A binder for this site on bacterial beta-methylmalyl-CoA dehydratase faces a mixed chemical problem. Strands, loops and helical segments set nonpolar side chains beside charged groups and exposed backbone. Covering nonpolar surface is generally favorable, but any polar group that gives up its water in the process needs a new partner.

The target sequence is: METPLRYGNCFEDFQPGQVFRHATPRTVTDGDSAVYTALTGTRILCHSSEMAARQLGYAGRPLDDLLVFNIAFGKTVPDISLNAVANLGYADVRFLAPVYAGDTLSAESTVIGVKENASSPSGVVYVLSVCRNQHGACVLSWVRWVMVRKRDADAPAPVALVPKLPLAVAPGQLVAAPSIRTADALETWCRASGSRRLWGDFIAGQRIDHPCGMTIEEADHMSATRLYQNNARVHFDAIHMRDSATARRLVYGGHVISVCRALSHDGLENVLSVLAINGGRHVAPTVAGDTLYACSEVMERLTLPQRQDVGALRLRLLGLKNVAPADVDVLGGADGKQYHPAVVLDLDYTVAVPASSLAGR

The starting design is a 74-residue minibinder: MSEEELDLVKKYSDIVKIEDGFLKYRGQFYEAFSDDKLVDVASWLLEENPDENPNVREVIRILIKDLRERIRRR

Folding the sequences together gives this model.
């Protein structure tokens, strides 16, 4: 009798220090950017206009940061989370270098923690993942953790190791984009973006209600997840989901992030790039037919060491389904307060924005 | 589930509940599409939150008990 094909790892397969070199490196293309824009509506200027990107000092038009993140994440799924009970969290996501069409992306993950559960045949695995281009340069790194069941309930557990993770990427660890160097270049940038709202014009505690919504179609969210090469069955397989309690395919959480970030453009038109994702709560599932809206809160306005041409904003991005943010007074989720029922996402992330220190010259 | 247990579950359902195959806990949902996977996640929540409100912890235990009874009957 032939041995059936088995894929993915179980809890006892993970050891601290183990490295997974994930299969299927990917050459990214301008077509990937075009499809991502069509599916998400992203309008970030340096991902939309090669002229604007080159004016900042990029070598061309870089891919959207969250497109790169979703592609890199998808490469880890077969080795890390194919057999997961649950995805539990992510942290310390660092955007380290731009990615251009023609780049070949590969990923590897290192087990940085394991902890067996006391009352079930499962455990939690922590990995640090790194995405590299064809030159070996790290373009992205992140930590995530998943619950995975044991294949053999009696398998001995590795010695427990739980990593200490930062609440946020510190300003000194952020890698800011090339920047606008002159008042003339800043004026040209603001004409192209349609906004003069710069880093200094935001204040901590400020709420920005983004006015537009986007309805998620079934084919669109599945196409986005295939674009990312994330093969988790809950997004694709209607037969697999038919007998589940929901009876619905679920929109991939990384695509919820991407759509909500695209919706956040109105009021944040001068964002240069994403510098970090500090973490996120996925508050409720999203399915086809839901209309997503977004709201942003400025958590912190951050200076970057030895930079006066660009600053960072730490933002809370709240995703809502089927309710516009202007119709909601209290969103919740802070200080132990319950989220409003419409909330689907609460993302903590950091972006680069040009500073107005050049405007007077 | 007893009437007393059901009342407690309803009282704290804004903090923790199982709804449509999802365990929700303090603003996070966990996709676990079988009762045994839900048991795993709920048990982990107890282990990771020893300082949680004792009544919320008791609701989690009630939910685990109910899930285990459903598994046994299937």
């Amino acid at each position: 009798m032939e041995t059936p094909l088995r894929y993915g790892n179980c809890f006892e397969d993970f050891q601290p220090g183990q490295v997974f070199r994930h299969a299927t490196p990917r050459t990214v293309t301008d077509g990937d950017s075009a499809v991502y824009t069509a599916l998400t509506g992203t309008r970030i200027l340096c991902h939309s206009s090669e002229m604007a990107a080159r004016q900042l000092g990029y070598a061309g038009r870089p891919l959207d940061d969250l497109l790169v993140f979703n592609i890199a994440f998808g490469k880890t799924v077969p080795d890390i989370s194919l057999n997961a009970v649950a995805n539990l969290g992510y942290a310390d996501v660092r955007f380290l270098a731009p990615v251009y069409a023609g780049d070949t992306l590969s990923a590897e993950s290192t087990v940085i923690g394991v902890k067996e559960n006391a009352s079930s045949p499962s455990g939690v695995v922590y990995v640090l993942s790194v995405c590299r281009n064809q030159h070996g340069a790290c373009v992205l790194s992140w930590v995530r953790w998943v619950m995975v069941r044991k294949r053999d309930a009696d398998a001995p557990a590795p010695v427990a190791l739980v990593p200490k993770l930062p609440l946020a990427v510190a300003p000194g660890q952020l890698v800011a984009a090339p920047s606008i160097r002159t008042a003339d270049a800043l004026e040209t940038w603001c004409r192209a973006s349609g906004s003069r709202r710069l880093w200094g014009d935001f204040i901590a505690g400020q709420r920005i209600d983004h006015p537009c919504g986007m309805t998620i179609e079934e084919a669109d969210h599945m196409s986005a997840t295939r674009l990312y090469q994330n093969n988790a069955r809950v997004h694709f397989d209607a037969i697999h989901m038919r007998d589940s309690a929901t009876a619905r395919r679920l929109v991939y959480g990384g695509h919820v992030i991407s759509v909500c970030r695209a919706l956040s453009h109105d009021g944040l038109e001068n964002v240069l790039s994403v510098l970090a994702i500090n973490g996120g709560r996925h508050v409720a599932p999203t399915v086809a037919g839901d209309t997503l809206y977004a709201c942003s809160e400025v958590m912190e306005r951050l200076t970057l060491p030895q930079r006066q041409d660009v600053g960072a904003l730490r933002l809370r991005l709240l995703g809502l389904k089927n309710v516009a943010p202007a119709d909601v007074d209290v969103l919740g989720g802070a200080d132990g307060k319950q989220y409003h029922p419409a909330v689907v996402l609460d993302l903590d992330y950091t972006v680069a924005v040009p500073a107005s220190s050049l405007a007077g010259r | 589930m007893s009437e007393e247990e059901l009342d407690l579950v309803k009282k704290y359902s804004d903090i923790v509940k199982i709804e449509d195959g999802f365990l929700k806990y303090r603003g996070q949902f966990y996709e676990a599409f079988s009762d045994d996977k839900l048991v795993d996640v709920a048990s982990w929540l107890l282990e990771e939150n020893p300082d949680e409100n004792p009544n919320v912890r008791e609701v989690i235990r009630i939910l685990i008990k109910d899930l285990r009874e459903r598994i046994r009957r299937r």

All structures and binding effects here are computed estimates, and none has been tested by experiment. Each candidate is made from the current lead, the best design so far, and is compared with it. Replacements are always in the binder.

What happens when the starting design takes I to Q at position 15, in its first helix, and G to Y at position 21, in a loop?

Result: The candidate is predicted to bind far worse and is set aside. Originally, binder I15 makes no consistent contact with the target, and G21 only grazes target A245. The candidate cannot be placed reliably on the target, so there are no new contacts to interpret. Tyrosine may crowd the loop, or glutamine may weaken the binder's own fold.

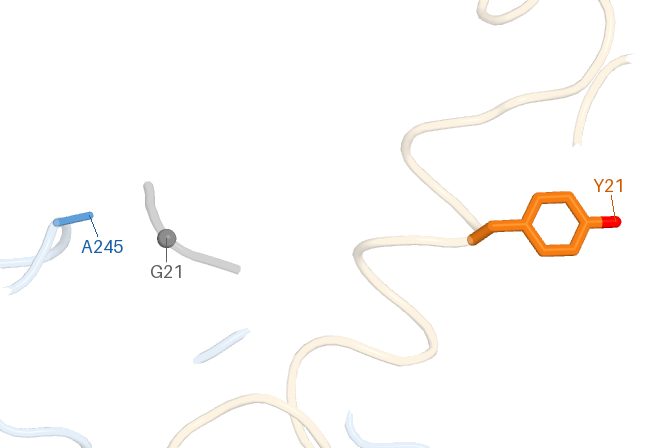
G to Y at position 21 is overlaid on the earlier design's pose, with the old residue in gray, the new side chain in orange and target A245 in blue. Throughout, dashed lines are the polar contacts of just the one model drawn; the description keeps to bonds found in a majority of the models.

How does a candidate fare with D to G at position 36 and W to F at position 44, both in the second helix?

Result: Predicted affinity decreases, and the starting design remains the current lead. Binder G36 keeps the hydrogen bond from its backbone to target R149 but cannot form the salt bridge that aspartate makes. Binder F44 still rests on target L88, V124 and M147, while losing tryptophan's contact with N117. Glycine also tends to destabilize helices, though this pair alone cannot show which replacement is responsible.

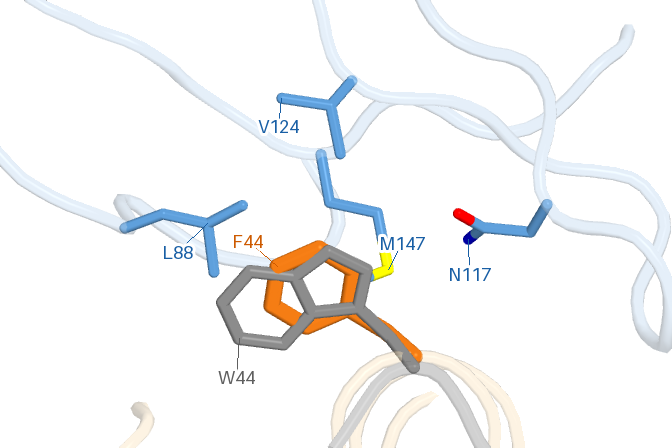
W to F at position 44 is shown with target L88, N117, V124 and M147.

What follows from F to L at position 22, in the second strand, together with A to S at loop position 32?

Result: Predicted affinity is lower, so neither replacement is kept. Binder F22 lies against target T246, L250 and P285, whereas leucine reaches only P285. Binder S32 gains a hydrogen bond to the backbone of target V85, which alanine merely brushes. The lost packing plausibly outweighs the new bond.

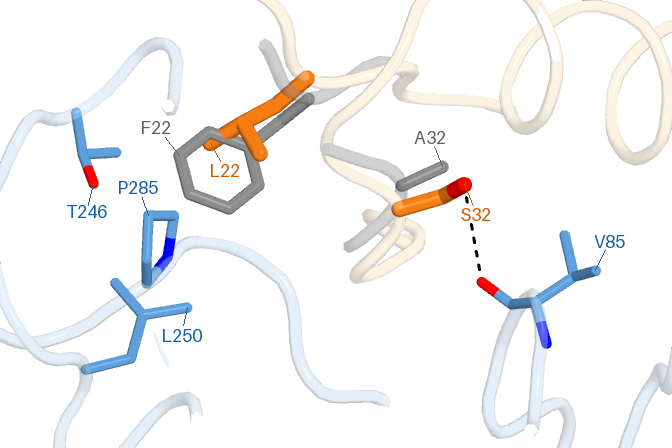
F to L at position 22 and A to S at position 32 appear with target V85, T246, L250 and P285.

What is the effect of G to D at loop position 27 and Y to F at position 30, in the third strand?

Result: This candidate is predicted to bind worse and is dropped. Binder G27 sits lightly against target R281, H282, V283 and Y339, and aspartate there forms a salt bridge with R281. Either ring at position 30 packs against target L88. These contacts do not explain the decline, although the loop may need glycine's backbone freedom.

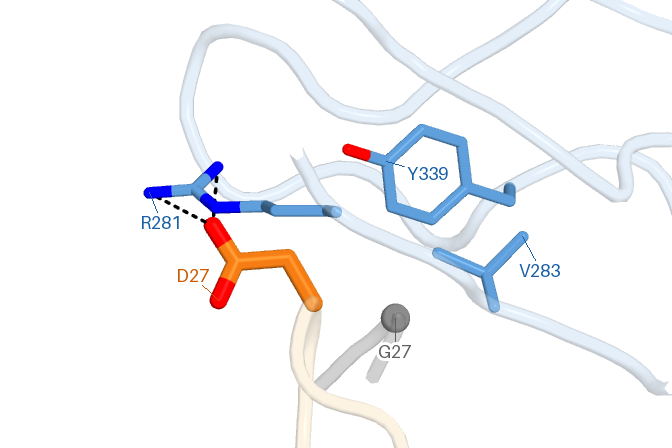
G to D at position 27 is drawn beside target R281, V283 and Y339.

How does the prediction respond to E to Q at loop position 31 and D to K at position 36?

Result: Predicted affinity decreases, leaving the current lead in place. Binder E31 packs against target L250, while glutamine only skims that residue and others nearby. Binder K36 loses both the salt bridge and the backbone hydrogen bond to target R149. Putting a positive charge near arginine is a likely cost, but it cannot be separated from the change at position 31.

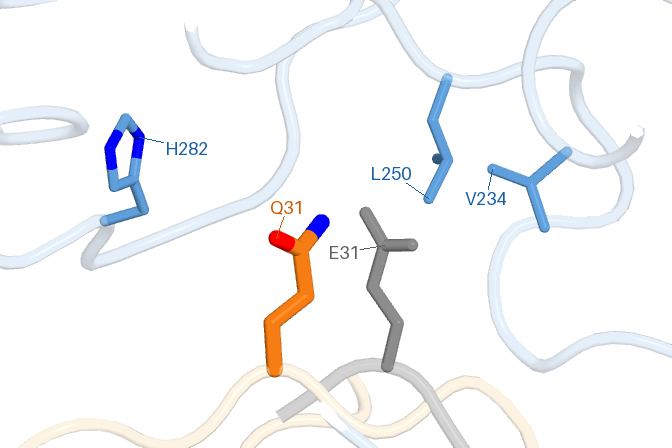
E to Q at position 31 is shown with target V234, L250 and H282.

What does E to R at position 47, in the second helix, do on its own?

Result: The candidate is predicted to bind worse and is not retained. Binder E47 packs against target N117 and A118, and hydrogen bonds to the backbone of A118 and S119 and to the S119 side chain. Arginine keeps only the packing with A118. This target loop seems to prefer a side chain that can accept hydrogen bonds, as glutamate can and arginine cannot.

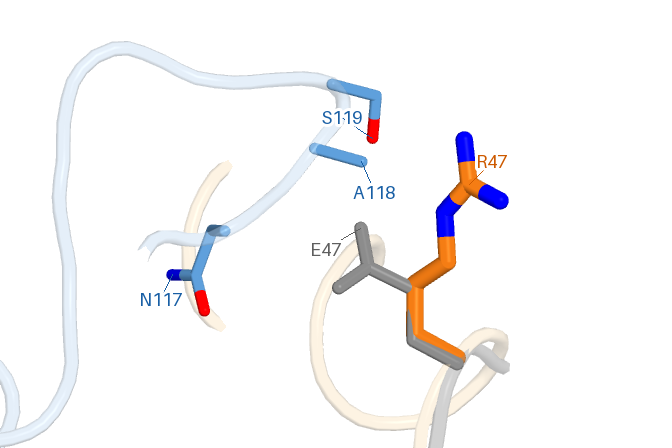
E to R at position 47 appears beside target N117, A118 and S119.

What comes of R to A at position 26, in a loop?

Result: Predicted affinity increases, and this candidate becomes the current lead. Binder R26 has only glancing contact with target R281 and G336, whereas A26 hydrogen bonds to R281 through its own backbone. The advantage may lie less in that bond than in removing a long, positive side chain from beside a target arginine.

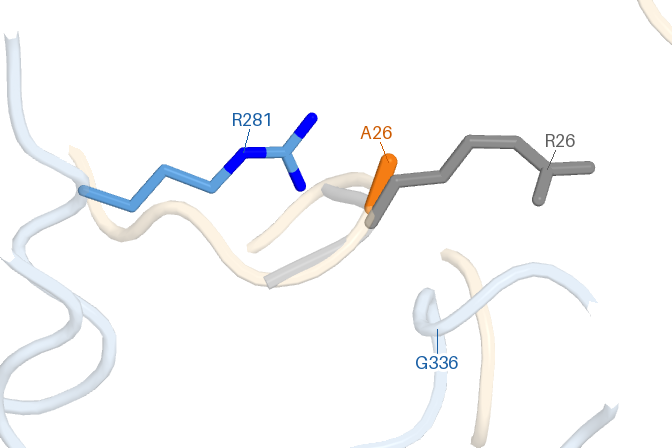
R to A at position 26 is drawn with target R281 and G336.

With A26 in place, what happens on adding D to P at position 14, in the first helix, and E to Q at position 47?

Result: The candidate is predicted to bind better, and both replacements carry forward. In the design it is made from, binder D14 has no stable target contact, while proline rests against target Q338. Binder E47 packs against target A118 and bonds to its backbone, and glutamine bonds to the backbone of both E116 and A118. An amide can donate as well as accept hydrogen bonds, which may suit this stretch.

Elsewhere, binder D40 gains contacts with target V85, N117 and S120, while binder D36 loses its salt bridge to R149 and binder V41 its packing with M147. Neither replacement can be credited alone.

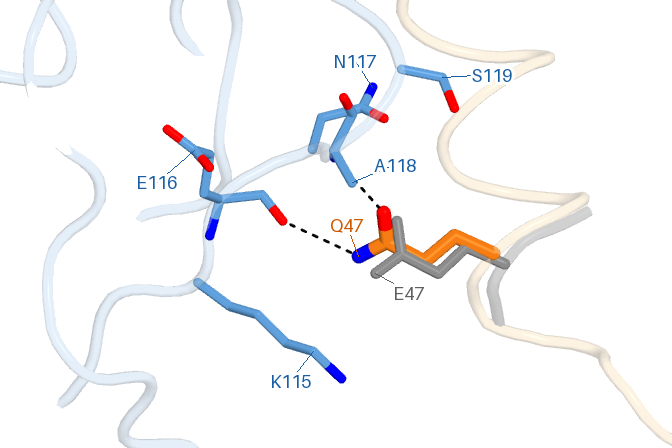
E to Q at position 47 is shown with target K115, E116, N117, A118 and S119.

How does the current lead respond to F to I at position 22 and A to R at position 26?

Result: Predicted affinity is lower, so F22 and A26 stay. Isoleucine touches target A245 and P285 but gives up T246 and L250, the same contacts that leucine loses. Binder A26, which now packs against target K337, gives way to an arginine whose backbone bonds to R281, so that bond is not unique to alanine. Binder G27 also loses a backbone hydrogen bond with K337, and binder F33 gains contact with target S244. Both replacements may contribute to the decline.

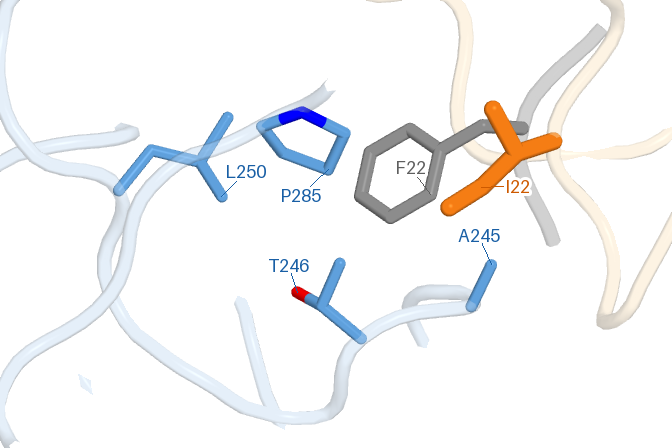
F to I at position 22 appears with target A245, T246, L250 and P285.

What is the outcome of K to Y at position 24, in the second strand, with F to D at loop position 33?

Result: Predicted affinity is higher, and the pair enters the current lead. Binder K24 hardly reaches target V283 and A284, whereas tyrosine lies against A284 and P285. Binder F33 packs against target V234, M241 and L250, but aspartate only grazes that region. The backbone bond from binder G27 to target K337 disappears, as does the packing of binder E31 on L250. Aromatic rings sit well on proline, so Y24 may outweigh these losses, though no candidate tests it separately.

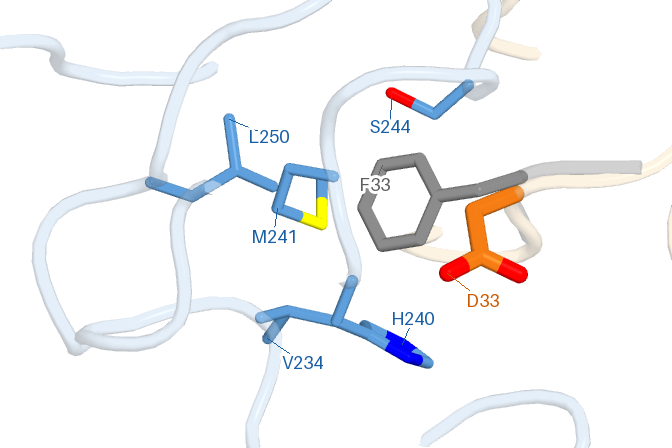
F to D at position 33 is drawn with target V234, H240, M241, S244 and L250.

What does Q to S at position 28, in the third strand, do?

Result: Predicted affinity is about the same, and the current lead keeps Q28. Glutamine hydrogen bonds to the backbone of target L88, and the shorter serine bonds to target R281 instead. One polar contact appears to stand in for the other.

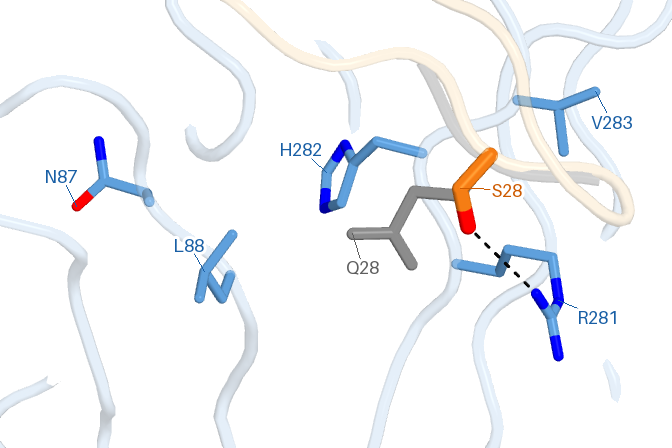
Q to S at position 28 is shown with target N87, L88, R281, H282 and V283.

How does a candidate with E to I at position 48, in the second helix, compare?

Result: It is predicted to bind far worse and is discarded. Binder E48 both packs against target K115 and forms a salt bridge with it, while isoleucine finds no lasting partner. Binder W44 also loses contact with target K115 and N117, although binder E31 gains a hydrogen bond to target N87. The charge pair probably matters in itself and may also hold the lysine against the tryptophan.

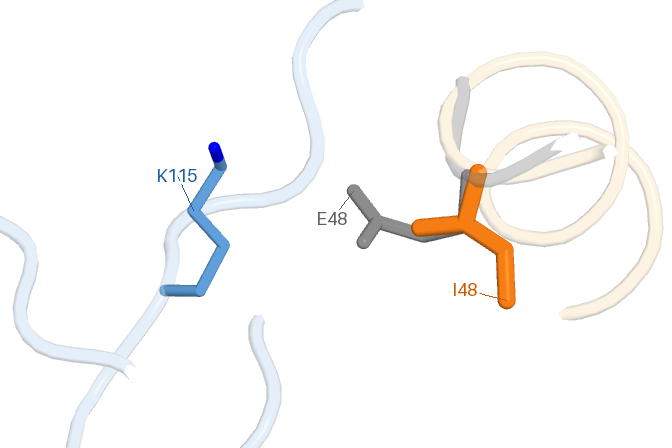
E to I at position 48 appears beside target K115.

What happens when W to F at position 44 is made alone?

Result: Predicted affinity is essentially unchanged, and W44 stays. The smaller ring keeps target N117, V124 and M147 but loses L88 and K115, while binder S43 gains a hydrogen bond to N117. Either aromatic residue seems adequate here. That points toward D to G at position 36 as the cost in the earlier pairing, though the surrounding design now differs.

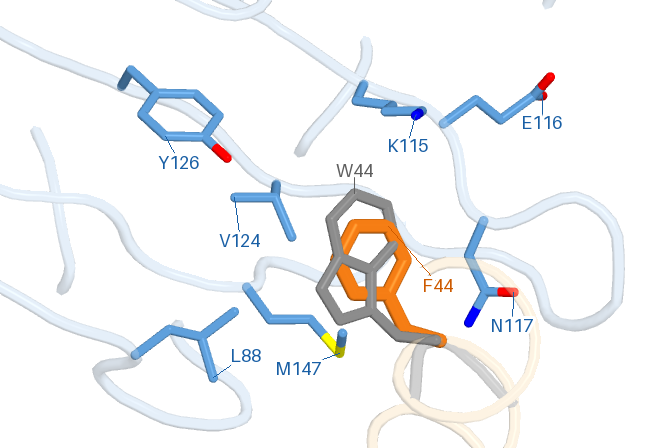
W to F at position 44 is drawn among target L88, K115, N117, V124, Y126 and M147.

What is the effect of F to R at position 29, in the third strand?

Result: Predicted affinity decreases sharply, so F29 is retained. Arginine preserves the backbone-to-backbone hydrogen bond with target H282 and the packing with V283, A284 and P285, but loses phenylalanine's packing against H282. Binder Y24 loses target A284 and binder Q28 its bond to L88, while binder P14 regains contact with target Q338. A flexible, charged side chain probably fits this largely nonpolar patch poorly and unsettles its neighbors.

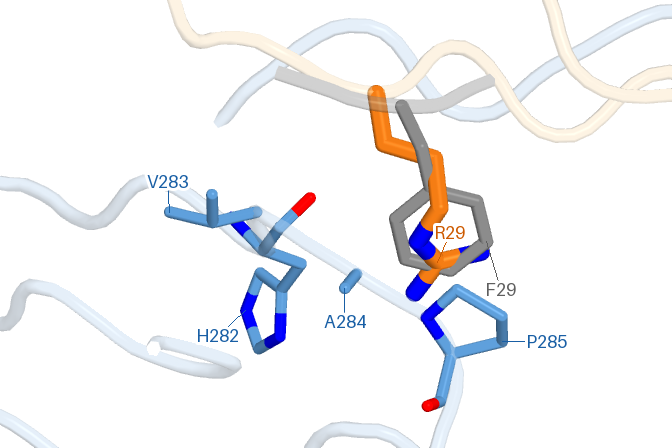
F to R at position 29 is shown with target H282, V283, A284 and P285.

The best design overall is predicted to bind far better than the start, and its modelled interface is confident. It carries D to P at position 14, K to Y at position 24, R to A at position 26, F to D at position 33 and E to Q at position 47.

Its sequence is: MSEEELDLVKKYSPIVKIEDGFLYYAGQFYEADSDDKLVDVASWLLQENPDENPNVREVIRILIKDLRERIRRR

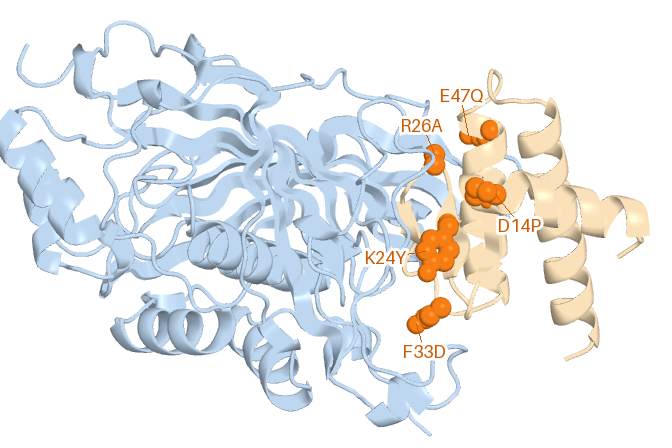
The whole final complex is shown with the target in pale blue, the binder in pale orange and the side chains that differ from the start as orange spheres.

On the binder's strands, the predictions favor aromatic residues gathered around target P285. Binder F29 covers target H282 through P285 and pairs with the H282 backbone, F22 extends to target T246 and L250, and Y24 rests on target A284 and P285. Near target R281 and K337, they favor small loop residues, with alanine at position 26 and probably glycine at 27. Position 28 accepts glutamine or serine, and position 33 need not be aromatic when Y24 is present.

On the second helix, the predictions favor an aromatic ring at position 44 against target V124 and M147, a side chain such as glutamine at 47 that bonds to the target backbone around A118, and glutamate at 48 opposite target K115. Binder D40 pairs with target R149, though no candidate varies it. The clearest things to avoid are arginine at positions 26, 29 and 47 and a nonpolar replacement for the acid at 48. Paired replacements also argue, less directly, against aliphatic residues at 22, glycine or lysine at 36, and glutamine at 15 combined with tyrosine at 21.